Biochemist: The target is a phage tail assembly protein from Bilophila, or possibly one domain of it: MEKTAKIALRYPAQLSDRTLSSITMRRPTVGDMLDYPIKNGGLDEEAALVATLTGLRPEDLRELDMEDYERLQDQLLTFRGQKRPGRDTGERAADAGGEPVPADPVAPAGCAGADA

The starting minibinder is: DEEDFEDEALELYFPDGYKLTVIAYRDENGNIDVSIMFYRRGKPPSYEIFIRMNISYREFKKIKRELERYYRQKSVRKLRRYLKRLKKKAKAR

Computed backbone of the complex, before any changes:
């Protein structure tokens, strides 16, 4: 049953009342995307969506290492049937002079416009 | 039935733009780790009520039955009252 996914943290997060070593994320619905729209691509907008999908407060997410947060982003893209360009499939991009890093704060997990 | 439980996600839409979400999963000890989030849609990321608890499957079923009862009644007021009581019990643990 793949209605949820468990993400093991590489860097456990120290919350005020516990240490997190893993995070469980549920699949987003259209309702979730409408309730937590990512209009400007801000990390704060995306974090609100991620928090509700993981049963955490946005404050809790502030304690995560960014590498682990990026793994949550990757999981969200996976649930949406998308793939972050150039991260895990470096075969083709390895000699192309580097893949474009999405430097803008567009965070609707949908930087899907990056063509392979 | 209860041996088959691994996780559950519940989304219930209440009147006046309110939403209740529940994420529950069985932890390594066989208990259920439950997050309950109650908020008014359209103004992220603020939860009006947030509850986290680690409880038995039997206790989770009782809570879920109560939440569904208030959902059938379409009563934000009764739900809010129940959640405030539940939050107090969760802190007393």
């Amino acid at each position: 049953m793949e209605k949820t996914a468990k993400i093991a943290l590489r860097y456990p997060a120290q919350l005020s009342d516990r240490t997190l070593s893993s995070i469980t994320m549920r699949r987003p619905t259209v309702g979730d995307m409408l309730d937590y729209p990512i209009k400007n691509g801000g990390l704060d907008e995306e974090a609100a969506l991620v928090a509700t999908l993981t049963g955490l407060r946005p404050e809790d997410l502030r304690e995560l290492d960014m590498e682990d947060y990026e793994r949550l982003q990757d999981q969200l893209l996976t649930f949406r049937g998308q793939k972050r360009p150039g991260r895990d499939t470096g075969e083709r991009a390895a000699d192309a002079g580097g893949e474009p890093v999405p430097a803008d704060p567009v965070a609707p997990a949908g930087c899907a416009g990056a063509d392979a | 039935d209860e041996e088959d439980f691994e996780d559950e996600a519940l989304e219930l839409y209440f009147p006046d733009g309110y939403k209740l979400t529940v994420i529950a999963y069985r932890d390594e000890n066989g208990n259920i780790d439950v997050s309950i989030m109650f908020y008014r849609r359209g103004k992220p990321p603020s939860y009006e009520i947030f509850i986290r608890m680690n409880i038995s499957y039997r206790e989770f079923k009782k809570i879920k039955r109560e939440l569904e009862r208030y959902y059938r009644q379409k009563s934000v007021r009764k739900l809010r009252r129940y959640l405030k009581r539940l939050k107090k019990k969760a802190k007393a643990r």

Where do they meet?

Structural biologist: The binder's strands lie across target T54 and G55, flanked by basic R18, R26 and R57, with acidic D32 and D35 to one side. Every structure and change in binding here is computed, not measured.

Biochemist: Binder I23 rests against target R26 and T54, and P45 against A48 and P58. Does the I23H, P45K mutant lose affinity?

Structural biologist: No, it gains predicted affinity and becomes the incumbent. H23 keeps those neighbors, adds L53, and hydrogen-bonds to R26 and the G55 backbone. K45 finds no lasting partner, so histidine is the likelier contributor, though neither swap is isolated.

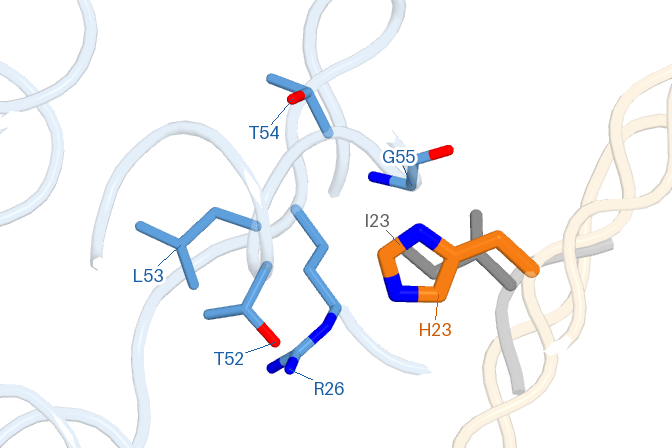
I23H beside target R26 and T52 to G55, with the old side chain gray, the new one orange and target residues blue. Throughout, dashed lines are the polar contacts of just the one model drawn; some don't hold up in repeat predictions, and the text doesn't count them.

Biochemist: Binder S35 hydrogen-bonds to target G55's backbone, F50 covers G55 to R57, and R52 pairs with D17 and D60. Are S35E, F50M and R52L likely to make it stickier?

Structural biologist: No, likely far less sticky, with no reliable docking. Glutamate may be too large for serine's place against the backbone.

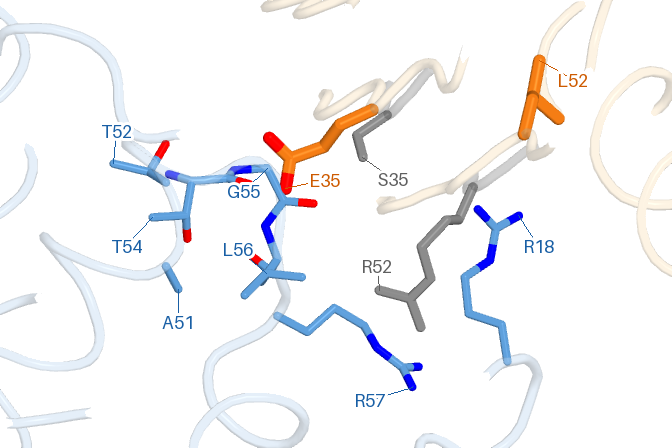
R52L and S35E overlaid on the earlier pose, near target R18, G55 and R57.

Biochemist: Binder H23 bonds to target R26 and G55, R41 touches D35, and F50 lies against R57. How do H23Y, R41N and F50E alter the interaction?

Structural biologist: It is greatly diminished in the prediction, and the placement is uncertain. Tyrosine might crowd the site, or the phenyl ring may be missed.

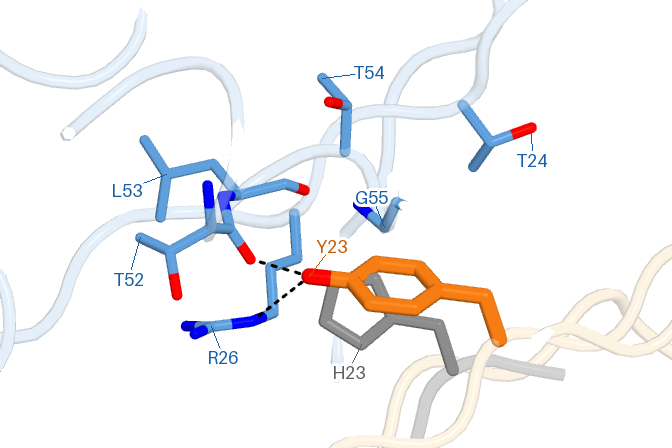
H23Y near target R26 and T52 to G55.

Biochemist: Binder R52 pairs with target D17 and D60, while M53 grazes R18. Does R52E with M53W lose affinity?

Structural biologist: Yes, predicted affinity falls sharply. E52 pairs with R18, but binder D33 loses its bridge to that arginine and W53 finds no steady partner. The new salt bridge may merely replace an old one.

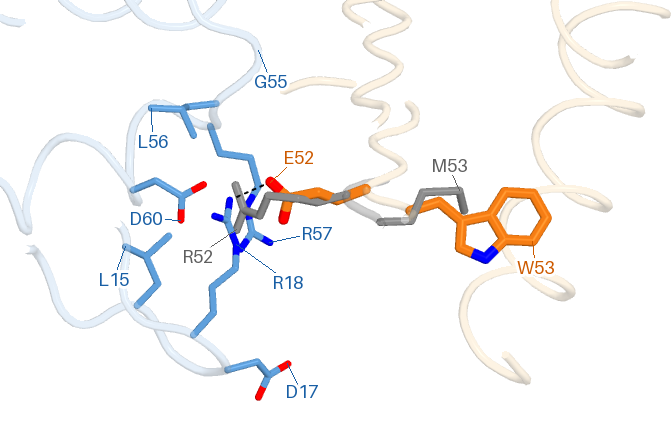
R52E and M53W near target D17, R18 and D60.

Biochemist: Binder E8 has no steady partner, H23 bonds to target R26 and G55, and P44 touches Y36. Are E8D, H23E and P44N likely to make it stickier?

Structural biologist: No, likely much less sticky, without a dependable binding mode. Glutamate could attract R26, but may replace the ring's packing poorly.

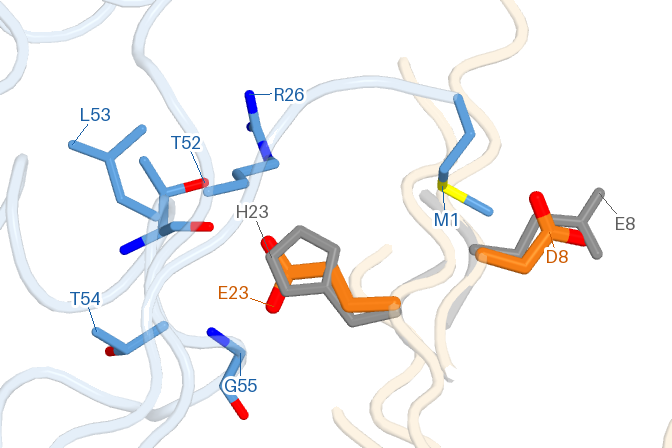
H23E and E8D overlaid on the earlier pose, with target M1, R26 and T52 to G55.

Biochemist: Binder D7 hydrogen-bonds to target T4, R41 touches D35, and Y47 bonds to the T52 and L56 backbone. What do D7V, R41T and Y47L do?

Structural biologist: The modelled interaction is greatly diminished, and no clear complex emerges. Leucine cannot supply tyrosine's hydrogen bonds, which is one plausible cause.

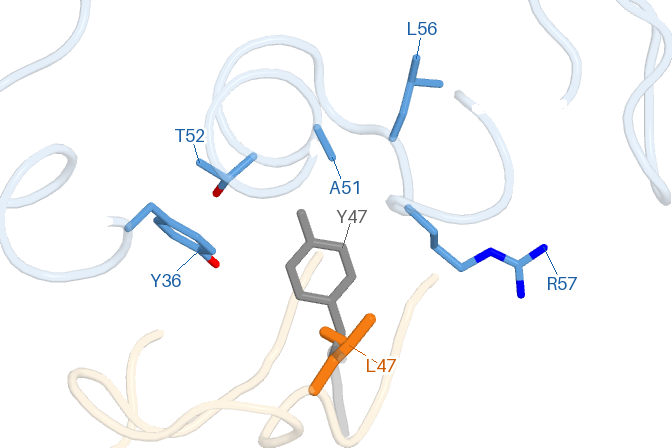
Y47L overlaid on the earlier pose, near target T52, L56 and R57.

Biochemist: Binder F50 covers target G55 to R57, and R52 reaches D17 and D60. Does F50E with R52Y lose affinity?

Structural biologist: Yes, heavily, in a prediction with no trustworthy docking. Burying a carboxylate where a ring sat is probably costly, even beside R57.

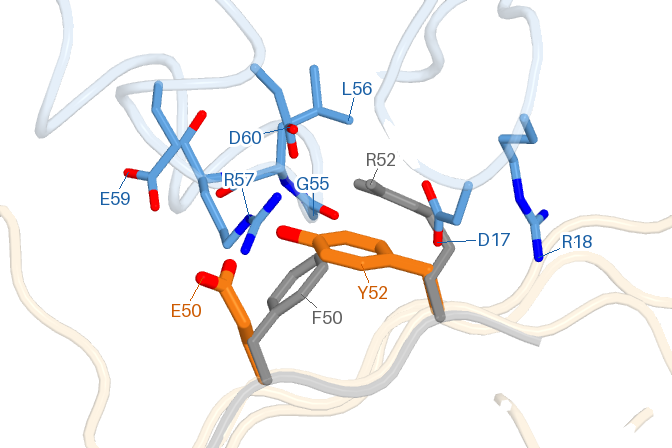
R52Y and F50E overlaid on the earlier pose, near target D17, R57 and D60.

Biochemist: Binder D7 bonds to target T4, and Y25 leans on T24. Are D7L and Y25F likely to make it stickier?

Structural biologist: No, likely less sticky. Both still touch their threonines, but the T4 hydrogen bond goes, as do binder R52's salt bridges. These polar neighbors may offer greasy side chains little.

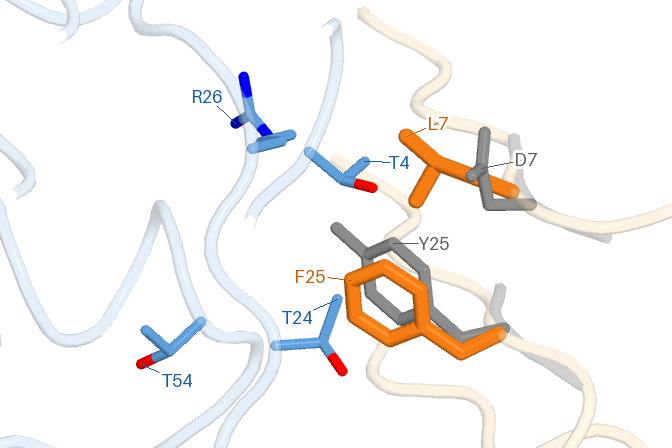
D7L and Y25F near target T4 and T24, with the old binder overlaid on the new pose.

Biochemist: Binder D7 bonds to target T4, E28 brushes S21, and P44 meets Y36. How do D7F, E28L and P44L alter things?

Structural biologist: The computed interaction is severely diminished. With the docking uncertain, contacts cannot explain why.

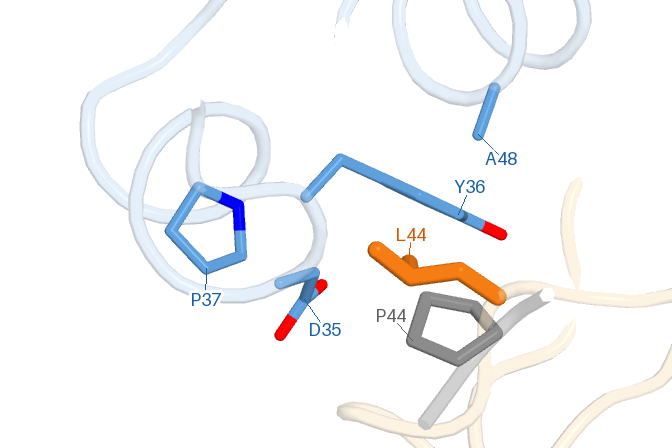
P44L near target D35, Y36 and P37.

Biochemist: Binder Y39 lies against target Y36, and F50 against G55 to R57. Does Y39L with F50E lose affinity?

Structural biologist: Yes, the predicted loss is large and the placement unreliable. Every F50E mutant so far fares badly, suggesting the ring matters, though that swap never comes alone.

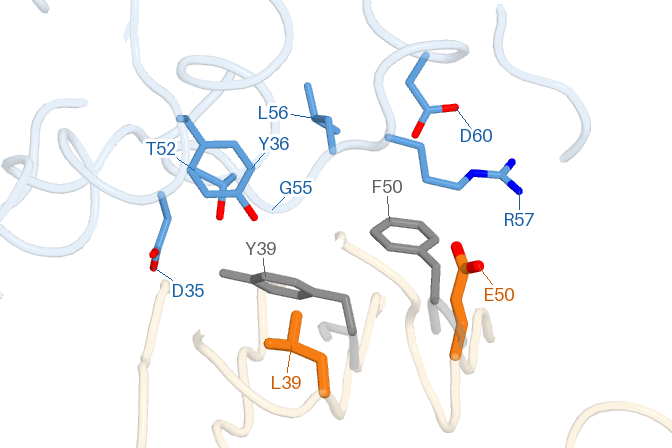
F50E and Y39L near target Y36 and G55 to R57.

Biochemist: Binder E11 pairs with target R26, Y47 bonds to the T52 and L56 backbone, and R52 pairs with D17 and D60. Are E11R, Y47F and R52P likely to make it stickier?

Structural biologist: No, likely far less sticky, with no convincing complex. Each is suspect: arginine could repel R26, phenylalanine lacks the hydroxyl, and proline can disrupt a strand.

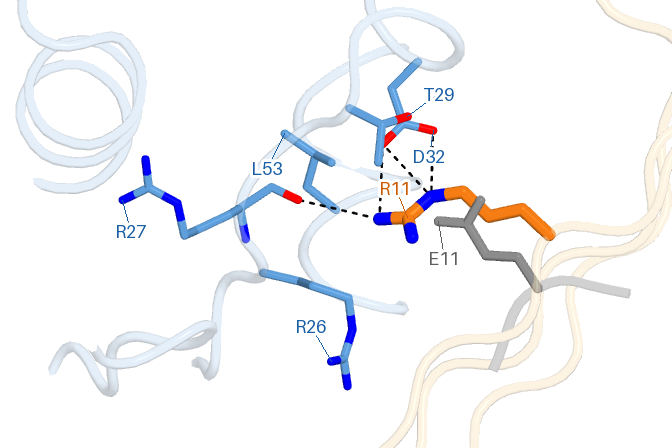
E11R near target R26 and D32.

Biochemist: Back to binder F50, over target G55 to R57, and R52, bridging to D17 and D60. What do F50Y and R52E do?

Structural biologist: The predicted interaction is diminished. Y50 keeps the packing and adds a hydrogen bond to G55's backbone. E52 pairs with R18 as binder D33 lets go, but also sits near D60, where repulsion may outweigh the gains.

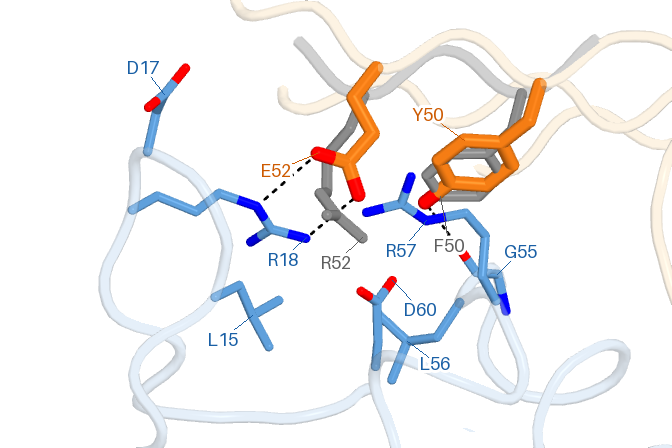
R52E and F50Y near target R18, G55 and D60.

Biochemist: Binder A9 skims target R26, E11 pairs with it, and R52 pairs with D17 and D60. Does the A9S, E11D, R52E mutant lose affinity?

Structural biologist: Yes, predicted affinity drops steeply, and the docking is doubtful. Aspartate may fall short of R26, and R52E is again suspect.

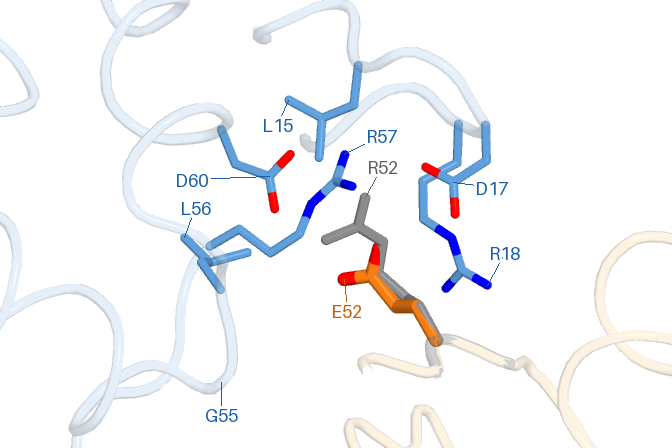
R52E overlaid on the earlier pose, near target D17, R18 and D60.

Biochemist: Binder E8 lacks a partner, while R52 touches target R18 besides its salt bridges. Are E8R and R52V likely to make it stickier?

Structural biologist: No, likely about unchanged, so the incumbent stays. R8 remains unengaged and V52 still touches R18. Binder D33's bridge and D7's hydrogen bond disappear, while H23 gains a bond to target T52's backbone. R52's salt bridges therefore look dispensable.

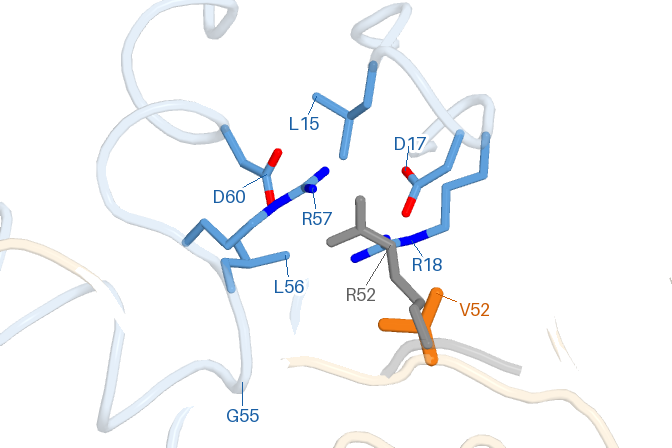
R52V near target D17, R18 and D60.

Biochemist: Binder D7 bonds to target T4, M37 rests on G55, and P44 on Y36. How do D7A, M37Q and P44G alter the interaction?

Structural biologist: It is greatly enhanced in the prediction, and this becomes the incumbent. Q37 hydrogen-bonds to T52 and the A51 and L56 backbone. G44 makes a backbone-to-backbone bond with D35, while A7 hardly reaches T4. The amide probably satisfies polar groups methionine could not, and glycine may free the loop, but the credit cannot be divided.

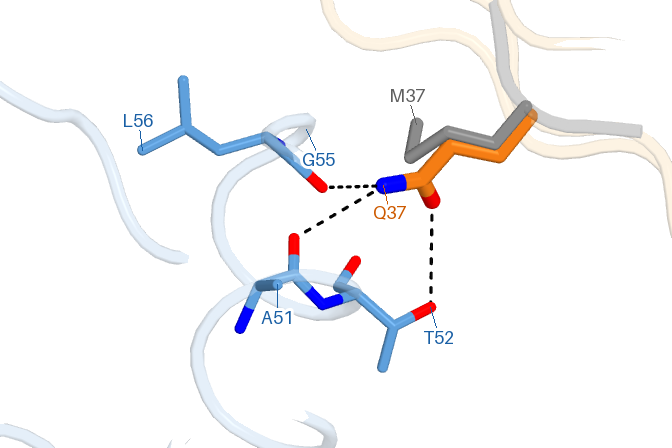
M37Q beside target A51, T52, G55 and L56.

Biochemist: Binder E6 has no steady partner, and Y25 lies against target T24, bonding to its backbone. Does E6D with Y25Q lose affinity?

Structural biologist: No, it gains predicted affinity, and both swaps are kept. D6 forms a salt bridge with target K6. Q25 hydrogen-bonds to both side chain and backbone of S22 and T24, which probably suits this polar strand better than a ring does. Binder H23 loses its bond to R26 but gains one to L53's backbone.

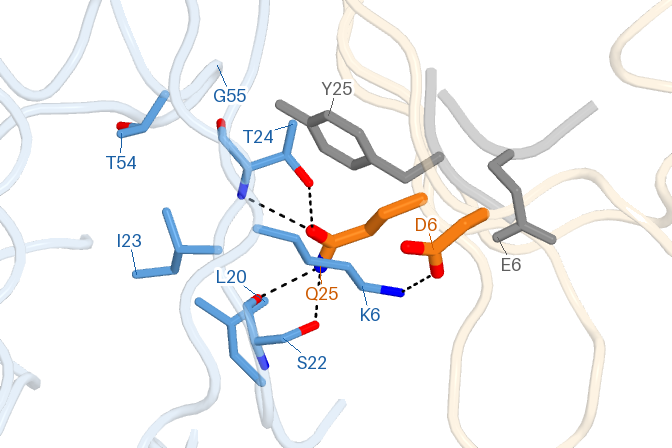
Y25Q and E6D near target K6, S22 and T24.

Biochemist: Which design comes out best?

Structural biologist: That last mutant, carrying E6D, D7A, I23H, Y25Q, M37Q, P44G and P45K. Its modelled interface is confident, and it is predicted to bind far better than the start: DEEDFDAEALELYFPDGYKLTVHAQRDENGNIDVSIQFYRRGKGKSYEIFIRMNISYREFKKIKRELERYYRQKSVRKLRRYLKRLKKKAKAR

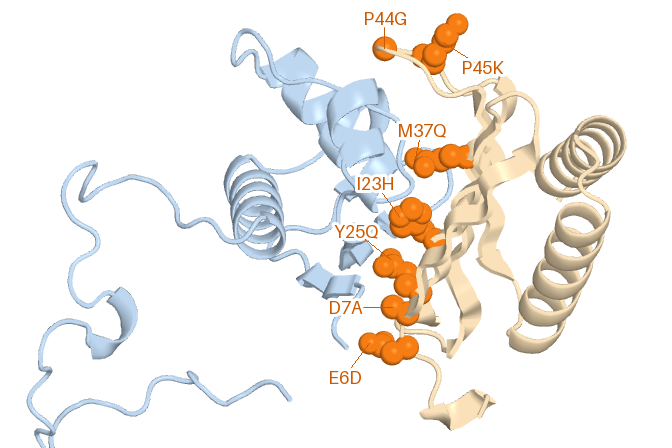
The final complex, with the target pale blue, the binder pale orange and the changed side chains as orange spheres.

Biochemist: What does this target want from a binder?

Structural biologist: The predictions favor hydrogen bonding to the target's A51 to L56 stretch, through binder H23, S35, Q37 and Y47, with aromatics at 39 and 50 against target Y36 and R57. They also favor glutamine at 25 for target S22 and T24, glycine at 44 beside D35, and acids at 6 and 11 facing K6 and R26. Binder position 52 tolerates valine, and position 7 alanine. They disfavor glutamate at binder 23, 35, 50 or 52, larger hydrophobics at 7, and losing Y47's hydroxyl, although all these preferences are inferred from combined swaps.